Designing a Minibinder Against a DUF2750 Domain-Containing Protein

A phenylalanine on one strand of this DUF2750 domain-containing protein offers its ring to a binder, amid a site of aliphatic, aromatic and acidic side chains. The binder considered here is a 79-residue miniprotein with three helices and a long N-terminal loop. All structures and outcomes are computed rather than measured, so every statement about binding is a prediction.

Target sequence: MKINIQEIENVSKLNPFDRYNYFIKKLADFEIFYTLKNENDNYVISELENHQLFPIWNFKEFAELCLIDEWKNYKITELSLDDFQDEIIDLISNENYLLNVFPVGLKTGFVVDLEEFIHDLKEELDKY

Starting binder: MELDRLRGLEDAEFAVFYLEHRKKIDEEIERNGLSGEEADEFYRILFRLIDEMSEKEFEEARRRADEFLREVVEILRRR

Predicted structure:
């Protein structure tokens, strides 16, 4: 599903906390999110101090904004909530990654651990 | 696996502060009875203040997080 240009502009200007809330609502609603893989089909991570960050977006148009400079050749990869349950939870937990939720261009997203993210997602899912 | 920071990352100071002081943030919100929109506004003020800080100011805020967080609450309540 595509989002319109006005929504892209409005959401991209939000601070990281408000983008995180948007992300959680959209993930609970659409049950699809996006991340990046390199040419060898390995997930891409980034570093912030001592932490290793796994980036995620709720629409591919937002991930596209980050494909600049050294990142330009990475592949945007669609994942479902089933993929999250079956694969991504274990990946993040085993490697002790944090989630970088909704980075925009060169700006850091909301960085959260897996336990907090799962809690927030479950709370949103329980509203339906 | 390739390692890459989202190179040239901006506004990372908020993430650094949040990861370092998450417990203190939760405690300050709870101590002041902030909920719903008030808690959201607390986070918006926190982000704005950190974003406006110089490097020296940010390092001081990290070191004196309790005092800094009380300042955020004071700003929230003054409107």
């Amino acid at each position: 599903m595509k989002i319109n240009i006005q929504e892209i502009e409005n959401v991209s200007k939000l601070n990281p906390f408000d983008r995180y809330n948007y992300f959680i609502k959209k993930l609970a609603d659409f049950e699809i999110f996006y991340t990046l893989k390199n040419e060898n089909d390995n997930y891409v991570i980034s570093e912030l101090e001592n932490h290793q960050l796994f980036p995620i977006w709720n629409f591919k148009e937002f991930a596209e904004l980050c494909l600049i400079d050294e990142w330009k050749n990475y592949k945007i990869t669609e994942l479902s909530l089933d993929d999250f349950q079956d694969e991504i939870i274990d990946l993040i937990s085993n490697e002790n990654y944090l989630l970088n939720v909704f980075p925009v261009g060169l700006k850091t997203g909301f960085v959260v651990d897996l336990e907090e993210f799962i809690h927030d997602l479950k709370e949103e899912l329980d509203k339906y | 696996m390739e390692l890459d920071r989202l190179r040239g990352l901006e506004d990372a100071e908020f993430a650094v502060f949040y990861l370092e002081h998450r417990k203190k943030i939760d405690e300050e919100i709870e101590r002041n009875g902030l909920s719903g929109e008030e808690a959201d506004e607390f986070y918006r003020i926190l982000f704005r203040l950190i974003d406006e800080m110089s490097e020296k100011e940010f390092e001081e805020a990290r070191r004196r997080a309790d005092e800094f967080l009380r300042e955020v609450v004071e700003i929230l309540r003054r409107r």

In the starting model, binder helix 1 lies against target L48, L98, F110 and V111, while helix 2 meets target N15 through D18. Each mutant carries substitutions in the binder and is compared with the incumbent, the best design so far.

1. The mutant combining A to K at position 12, V to R at 16, R to K at 22 and E to G at 52 ranks level with the incumbent. Binder K12 reaches target L48, and R16 adds a salt bridge to target E49, but binder R62 loses its own bridge to that glutamate as the pose shifts. K22 pairs with target E116 but no longer with D113, and position 52 has no steady contact either way. Gains and losses may cancel, and the starting design stays.

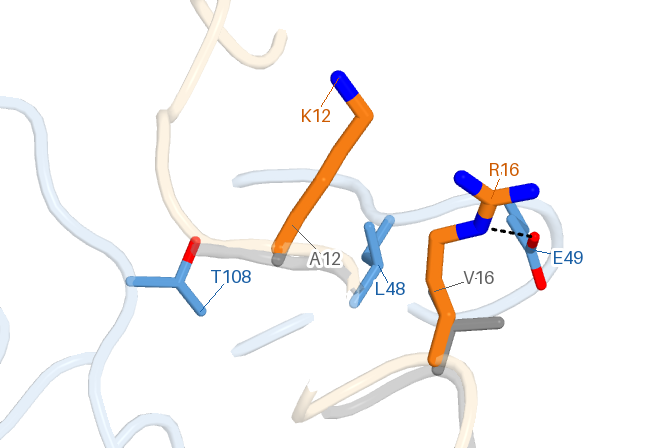
V to R at 16 and A to K at 12 near target L48, E49 and T108, with old side chains in gray, new ones in orange and target residues in blue. Throughout, dashed lines are the polar contacts of just the one model drawn; the discussion ignores those that don't recur across predictions.

2. Changing E to Q at position 10 leaves the ranking about the same. The pose shifts and this loop residue's packing moves from target K107 to L106, but the backbone hydrogen bonds to target L106 and T108 persist. A main-chain attachment plausibly has little need of the side chain's charge.

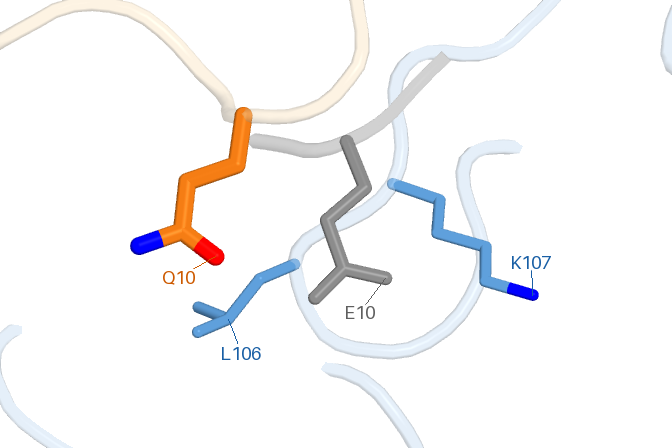
E to Q at position 10, with target L106 and K107.

3. R to L at position 5 is neither favored nor disfavored by the calculation. The loop gives up a salt bridge to target E47, while the leucine packs on target W71 and binder L6 meets target S46. Nonpolar contact seems an even trade for the ion pair.

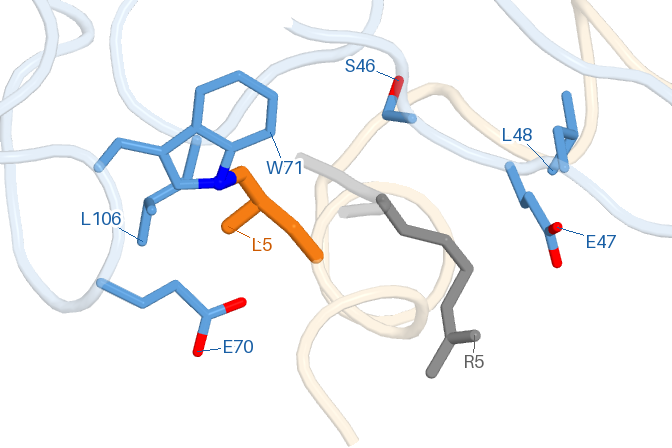
R to L at position 5, with target residues including E47 and W71.

4. With R to Q at position 22, the mutant is about as likely to bind as the incumbent, by the model. The arginine, on helix 1, bridges target D113 and E116, whereas glutamine keeps only a hydrogen bond to E116. Exposed salt bridges often yield little net energy because water competes for both partners, which may explain the tolerance.

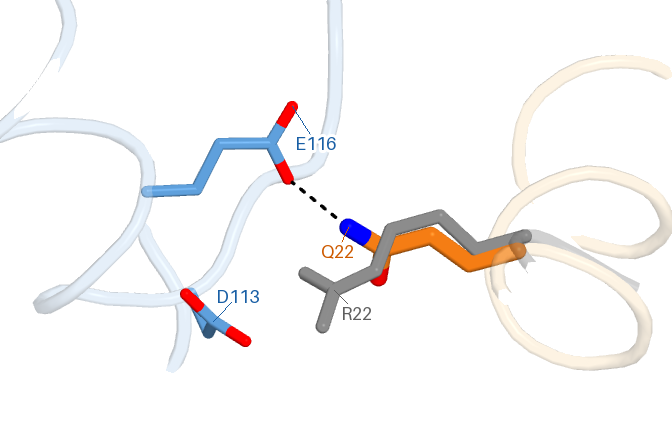
R to Q at position 22, with target D113 and E116.

5. The substitution of A to L at position 15 ranks far lower. The alanine's methyl group rests on target V111, and with leucine the model cannot place the binder reliably. The likely reason is steric: helix 1 passes too close to the target here to admit a larger side chain.

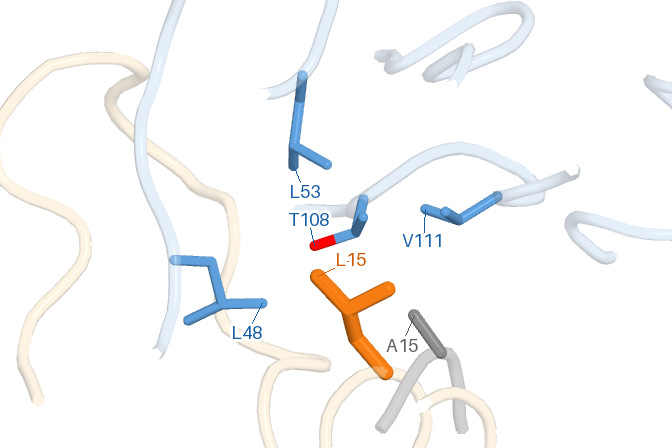
A to L at position 15, with target L48, L53, T108 and V111.

6. Together, L to A at position 19, R to Y at 22, D to I at 40 and F to Q at 47 are strongly disfavored by the calculation. No dependable complex emerges. In the incumbent, L19 packs against target H51, L98 and V111, R22 meets the acidic pair, D40 lies on target F17, and F47 covers target N15 and P16. Losing nonpolar surface from two helices is a plausible cause, but no single substitution can be blamed.

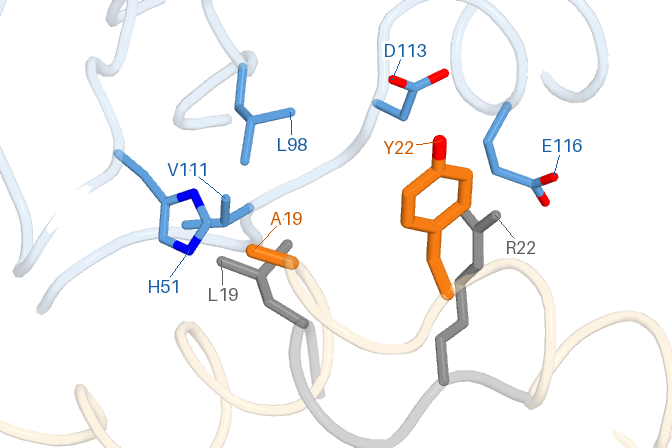
L to A at 19 and R to Y at 22, with target H51, L98, V111, D113 and E116.

7. F to Y at position 47 ranks higher and becomes the incumbent. Either ring packs from helix 2 onto target N15 and P16, and aromatic faces generally suit proline. The added hydroxyl may be more comfortable at a partly exposed edge, but the contacts are unchanged and do not explain the gain.

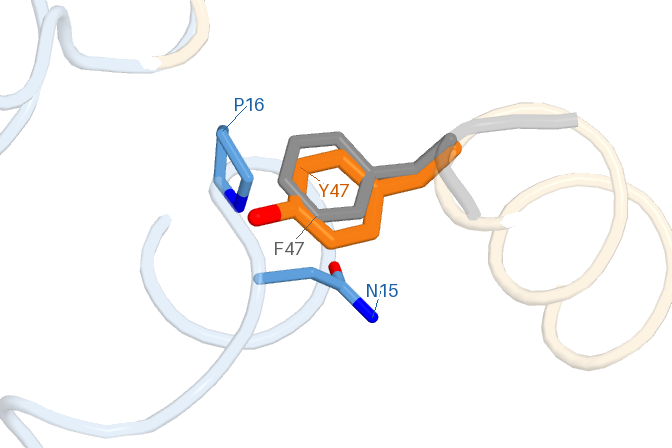
F to Y at position 47, with target N15 and P16.

8. V to L at position 16 makes no appreciable difference to the ranking. Both side chains lie against target L48 and E49, so the extra carbon finds no new partner. Given the arginine in mutant 1, this position seems to have room to spare. The incumbent keeps its valine.

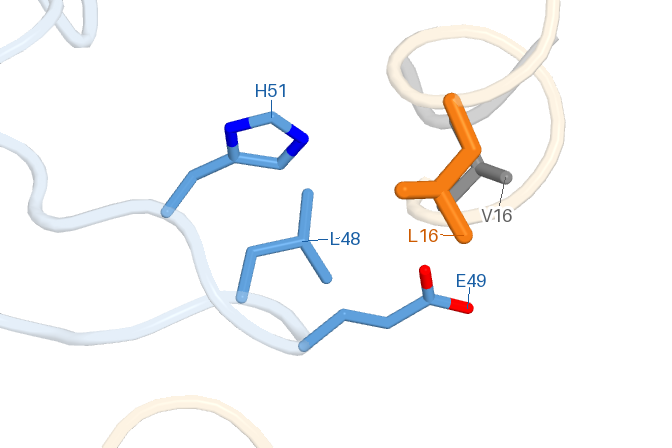
V to L at position 16, with target L48, E49 and H51.

9. A mutant with L to W at position 19 is less likely to bind, by the model. The indole still touches target H51 and L98 but trades V111 for D113, and binder R22 loses its salt bridge to target E116. New contacts from binder M1 and G8 do not compensate. Tryptophan appears too large to settle into the nonpolar patch that leucine occupies.

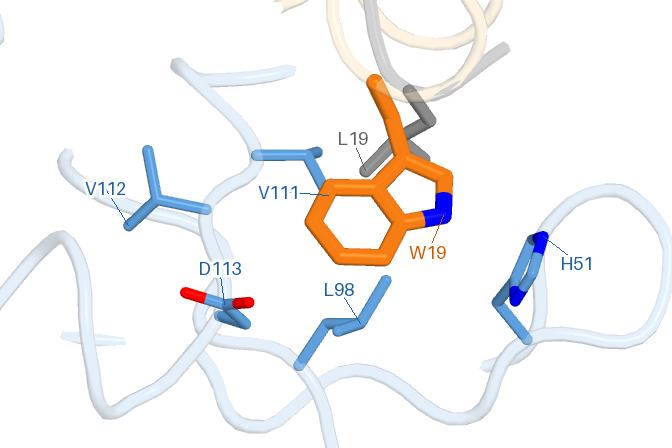
L to W at position 19, with target residues including H51, L98, V111 and D113.

10. The calculation favors Y to M at position 43. Tyrosine packs only on target F17, whereas methionine, in a shifted pose, touches both F17 and F110. Its flexible, sulfur-containing chain suits aromatic neighbors and probably helps by joining helix 2 to the ring that helix 1 already contacts. The new incumbent carries M43 and Y47.

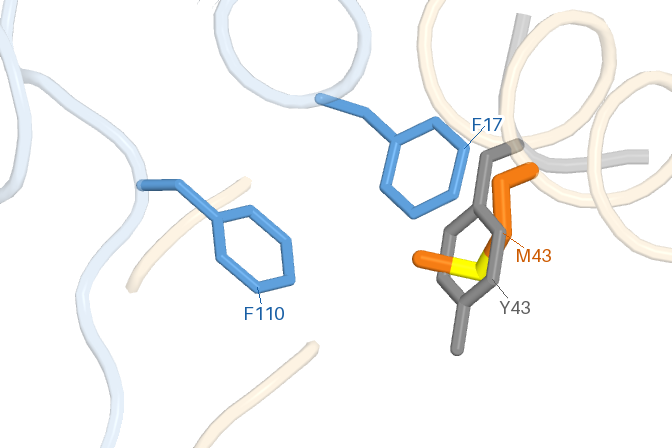
Y to M at position 43, with target F17 and F110.

11. E to R at position 2 ranks alongside the incumbent. The glutamate has no steady partner in the current model, and arginine finds target N42. As the pose moves, binder L3, D4 and L6 pick up target Y97, Y74 and V44, respectively, while binder E10 and D11 lose their packing on target K107 and P16. The loop seems able to exchange contacts without net benefit.

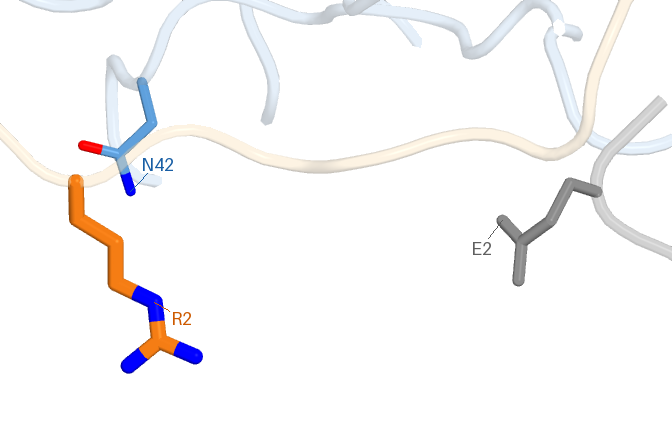
E to R at position 2 beside target N42, with the old binder superposed on the new pose.

12. On changing R to K at position 44, the mutant becomes far less likely to bind, by the model. Lysine keeps the salt bridge from helix 2 to target D18 but loses arginine's packing against it. The pose shifts, and binder F14 comes away from target P16. Charge alone is evidently insufficient, and the broad, flat guanidinium group may help to set the position of the helix.

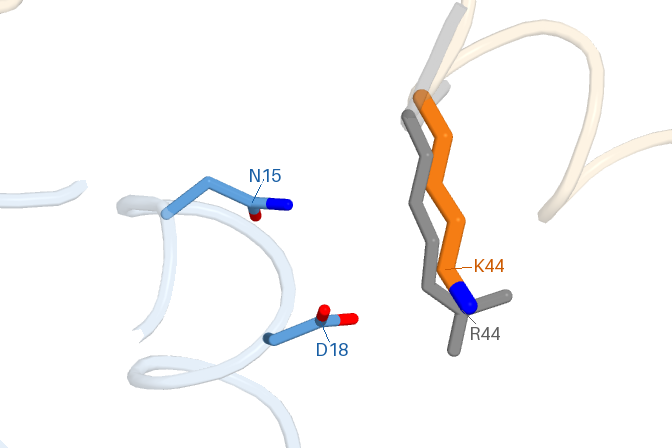
R to K at position 44, with target N15 and D18.

13. The combination of R to N at position 7, Y to R at 18, D to G at 40 and M to R at 43 ranks far below the incumbent. In the altered pose, binder G40 and R43 both lose touch with target F17, and R43 also abandons F110. Binder R18 stays on target F110 but exchanges the hydrogen bond to E116 for one to the V111 backbone. Position 7 remains marginal. Uncovering the target's phenylalanines is a reasonable explanation, although the substitutions are not separated.

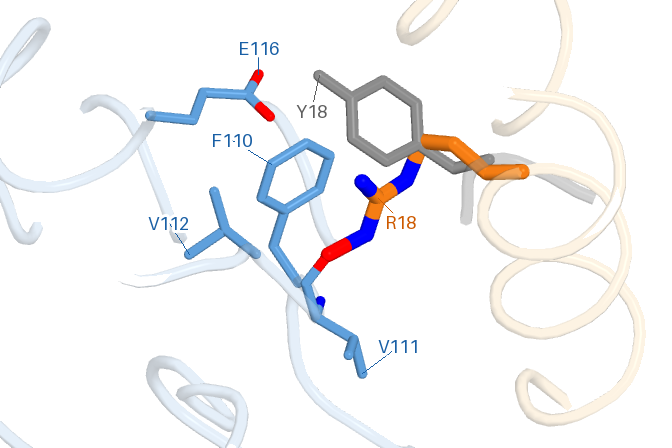
Y to R at position 18, with target F110, V111, V112 and E116.

14. L to E at position 6, Y to H at 18, R to K at 22 and Y to F at 47 together leave the ranking essentially unchanged. The pose shifts, and binder E6 loses the leucine's packing on target E47. Binder H18 keeps a ring on target F110 and hydrogen bonds to the V111 backbone, K22 pairs with target E116, and F47 still covers target N15 and P16. Since this set undoes the gain-producing substitution of mutant 7, opposing effects may be hidden within it. The incumbent stands.

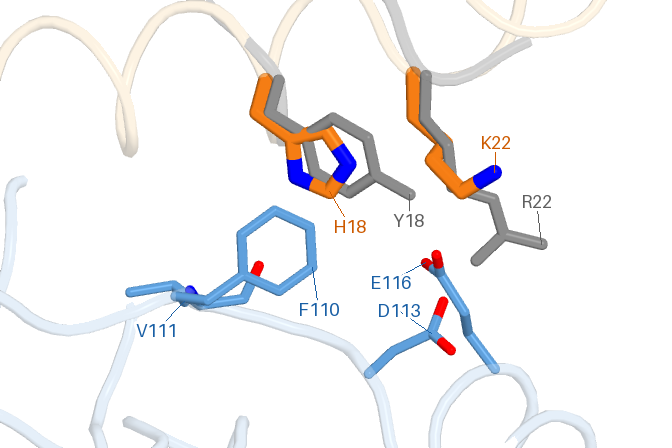
Y to H at 18 and R to K at 22, with target F110, V111, D113 and E116.

15. Y to P at position 18 is heavily disfavored by the calculation. The tyrosine's packing on target F110 and hydrogen bond to E116 both vanish. The binder shifts, its F14 also leaves target F110, and its E10 and D11 lose packing, despite new contacts near the N-terminus. Proline lacks an amide hydrogen, so it probably distorts helix 1 as well as removing the ring.

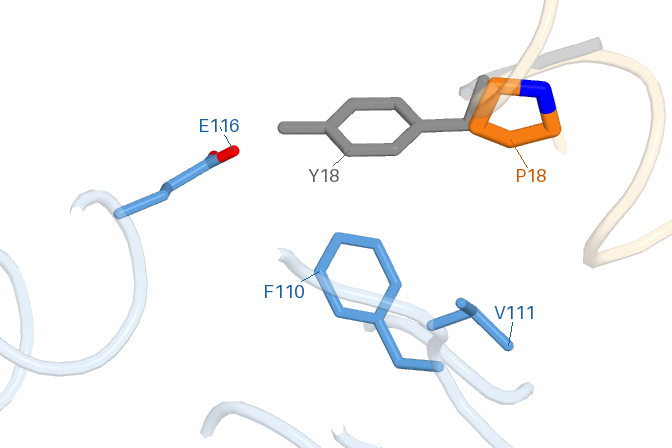
Y to P at position 18, with target F110, V111 and E116.

16. A mutant bearing R to V at position 5, F to A at 14, L to E at 19 and R to E at 62 ranks much lower. Binder F14 spans target P16 and F110, and alanine reaches neither. Binder E19 loses target V111 and sets a carboxylate beside L98, where shedding water should be costly. In the shifted pose, V5 packs on target E47, and E62 loses a marginal contact with target E49. The helix 1 substitutions are the likeliest causes, though neither is tested alone.

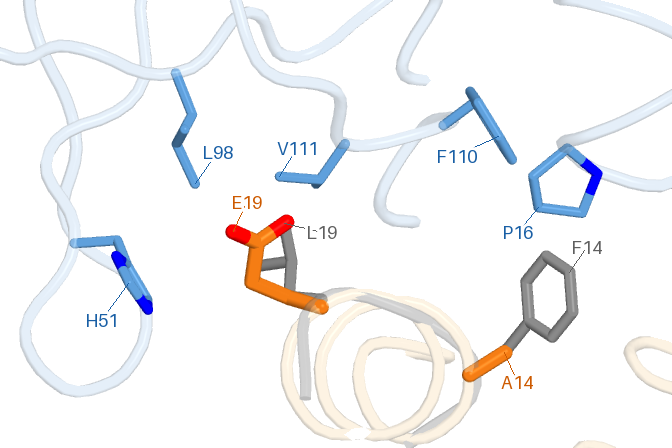
L to E at 19 and F to A at 14, with target P16, H51, L98, F110 and V111.

17. D to I at position 11 makes the binder much less likely to bind, by the model. The aspartate packs on target P16, while isoleucine has no steady partner. The pose changes, and neighboring binder E10 loses its backbone hydrogen bonds with target L106 and T108. Mutants 11 and 14 lose the P16 contact without penalty, so the backbone pairing is the more telling loss. Aspartate often stabilizes the start of a helix and may hold this junction in shape.

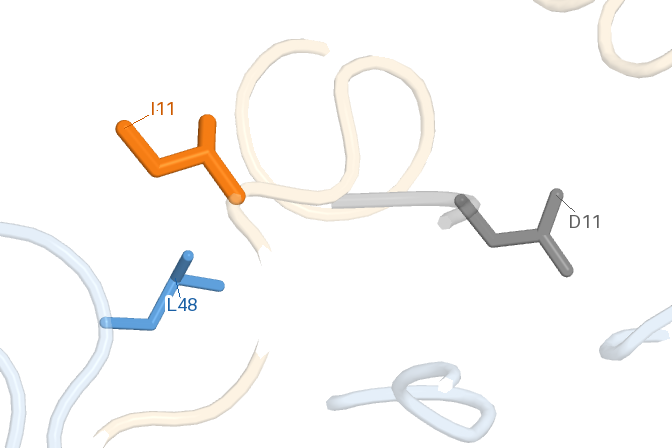
D to I at position 11 near target L48, with the old binder superposed on the new pose.

18. The calculation is indifferent to R to Q at position 7. The arginine only grazes target G105 and L106, and glutamine makes no lasting contact. Although the pose shifts, there seems to be little at this loop position to lose, and the incumbent is retained.

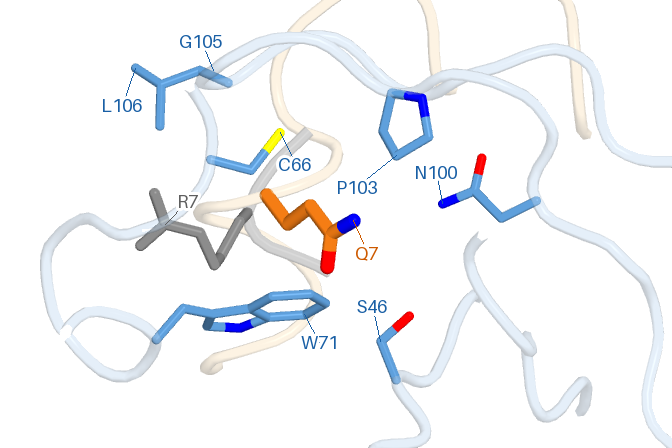
R to Q at position 7, with target residues including G105 and L106.

19. The mutant with D to F at position 4, L to Y at 6, V to L at 16 and L to I at 19 ranks higher and replaces the incumbent. Binder D4 hardly reaches target E70, whereas F4 packs on both E70 and W71, replacing a like charge with an aromatic partner for the indole. Binder Y6 gives up firm packing on target E47 and brushes a wider area that includes W71, P103 and L106. Binder L16 and I19 keep their predecessors' contacts. F4 is an attractive explanation, but the gain belongs to the set.

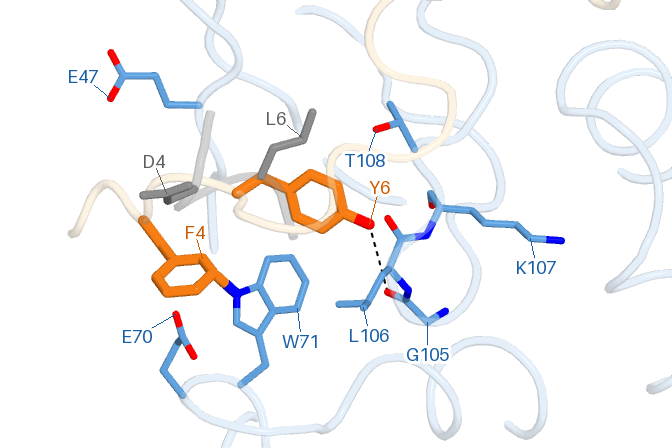
L to Y at 6 and D to F at 4, with target residues including E47, E70, W71 and L106.

Mutant 19 is the best design overall. It carries F4, Y6, L16, I19, M43 and Y47, ranks far higher than the starting binder, and has a confidently predicted interface.

Final binder: MELFRYRGLEDAEFALFYIEHRKKIDEEIERNGLSGEEADEFMRILYRLIDEMSEKEFEEARRRADEFLREVVEILRRR

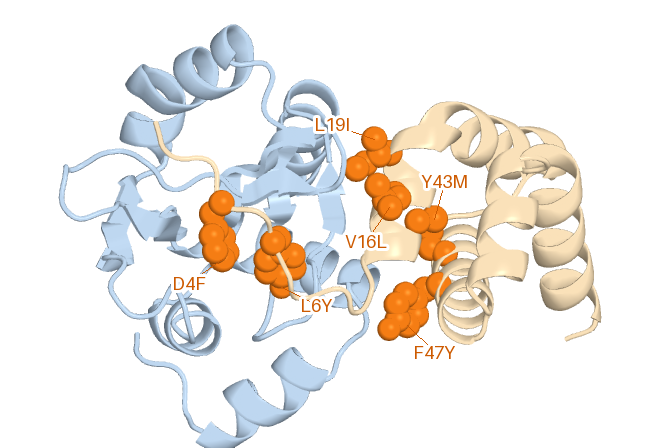
The final complex, with the target in pale blue, the binder in pale orange and side chains that differ from the start as orange spheres.

The predictions favor a binder that covers the target's P16, F17, F110 and V111 with closely fitted side chains. On helix 1, this means rings at positions 14 and 18 against target F110, a small alanine at 15 against V111, and leucine or isoleucine at 19 against H51, L98 and V111. On helix 2, they favor methionine at 43 between the target's phenylalanines, arginine at 44 on target D18, and tyrosine at 47 over target N15 and P16. In the loop, they favor keeping binder D11 and the backbone pairing of position 10 with target T108, and a phenylalanine at 4 beside target W71 may help.

Binder positions 2, 5, 7, 16 and 22, and the side chain at 10, tolerate the single substitutions tried. The calculation disfavors added bulk at 15, tryptophan at 19, proline at 18, isoleucine at 11 and lysine at 44, along with combinations that replace the central nonpolar side chains with small or charged ones.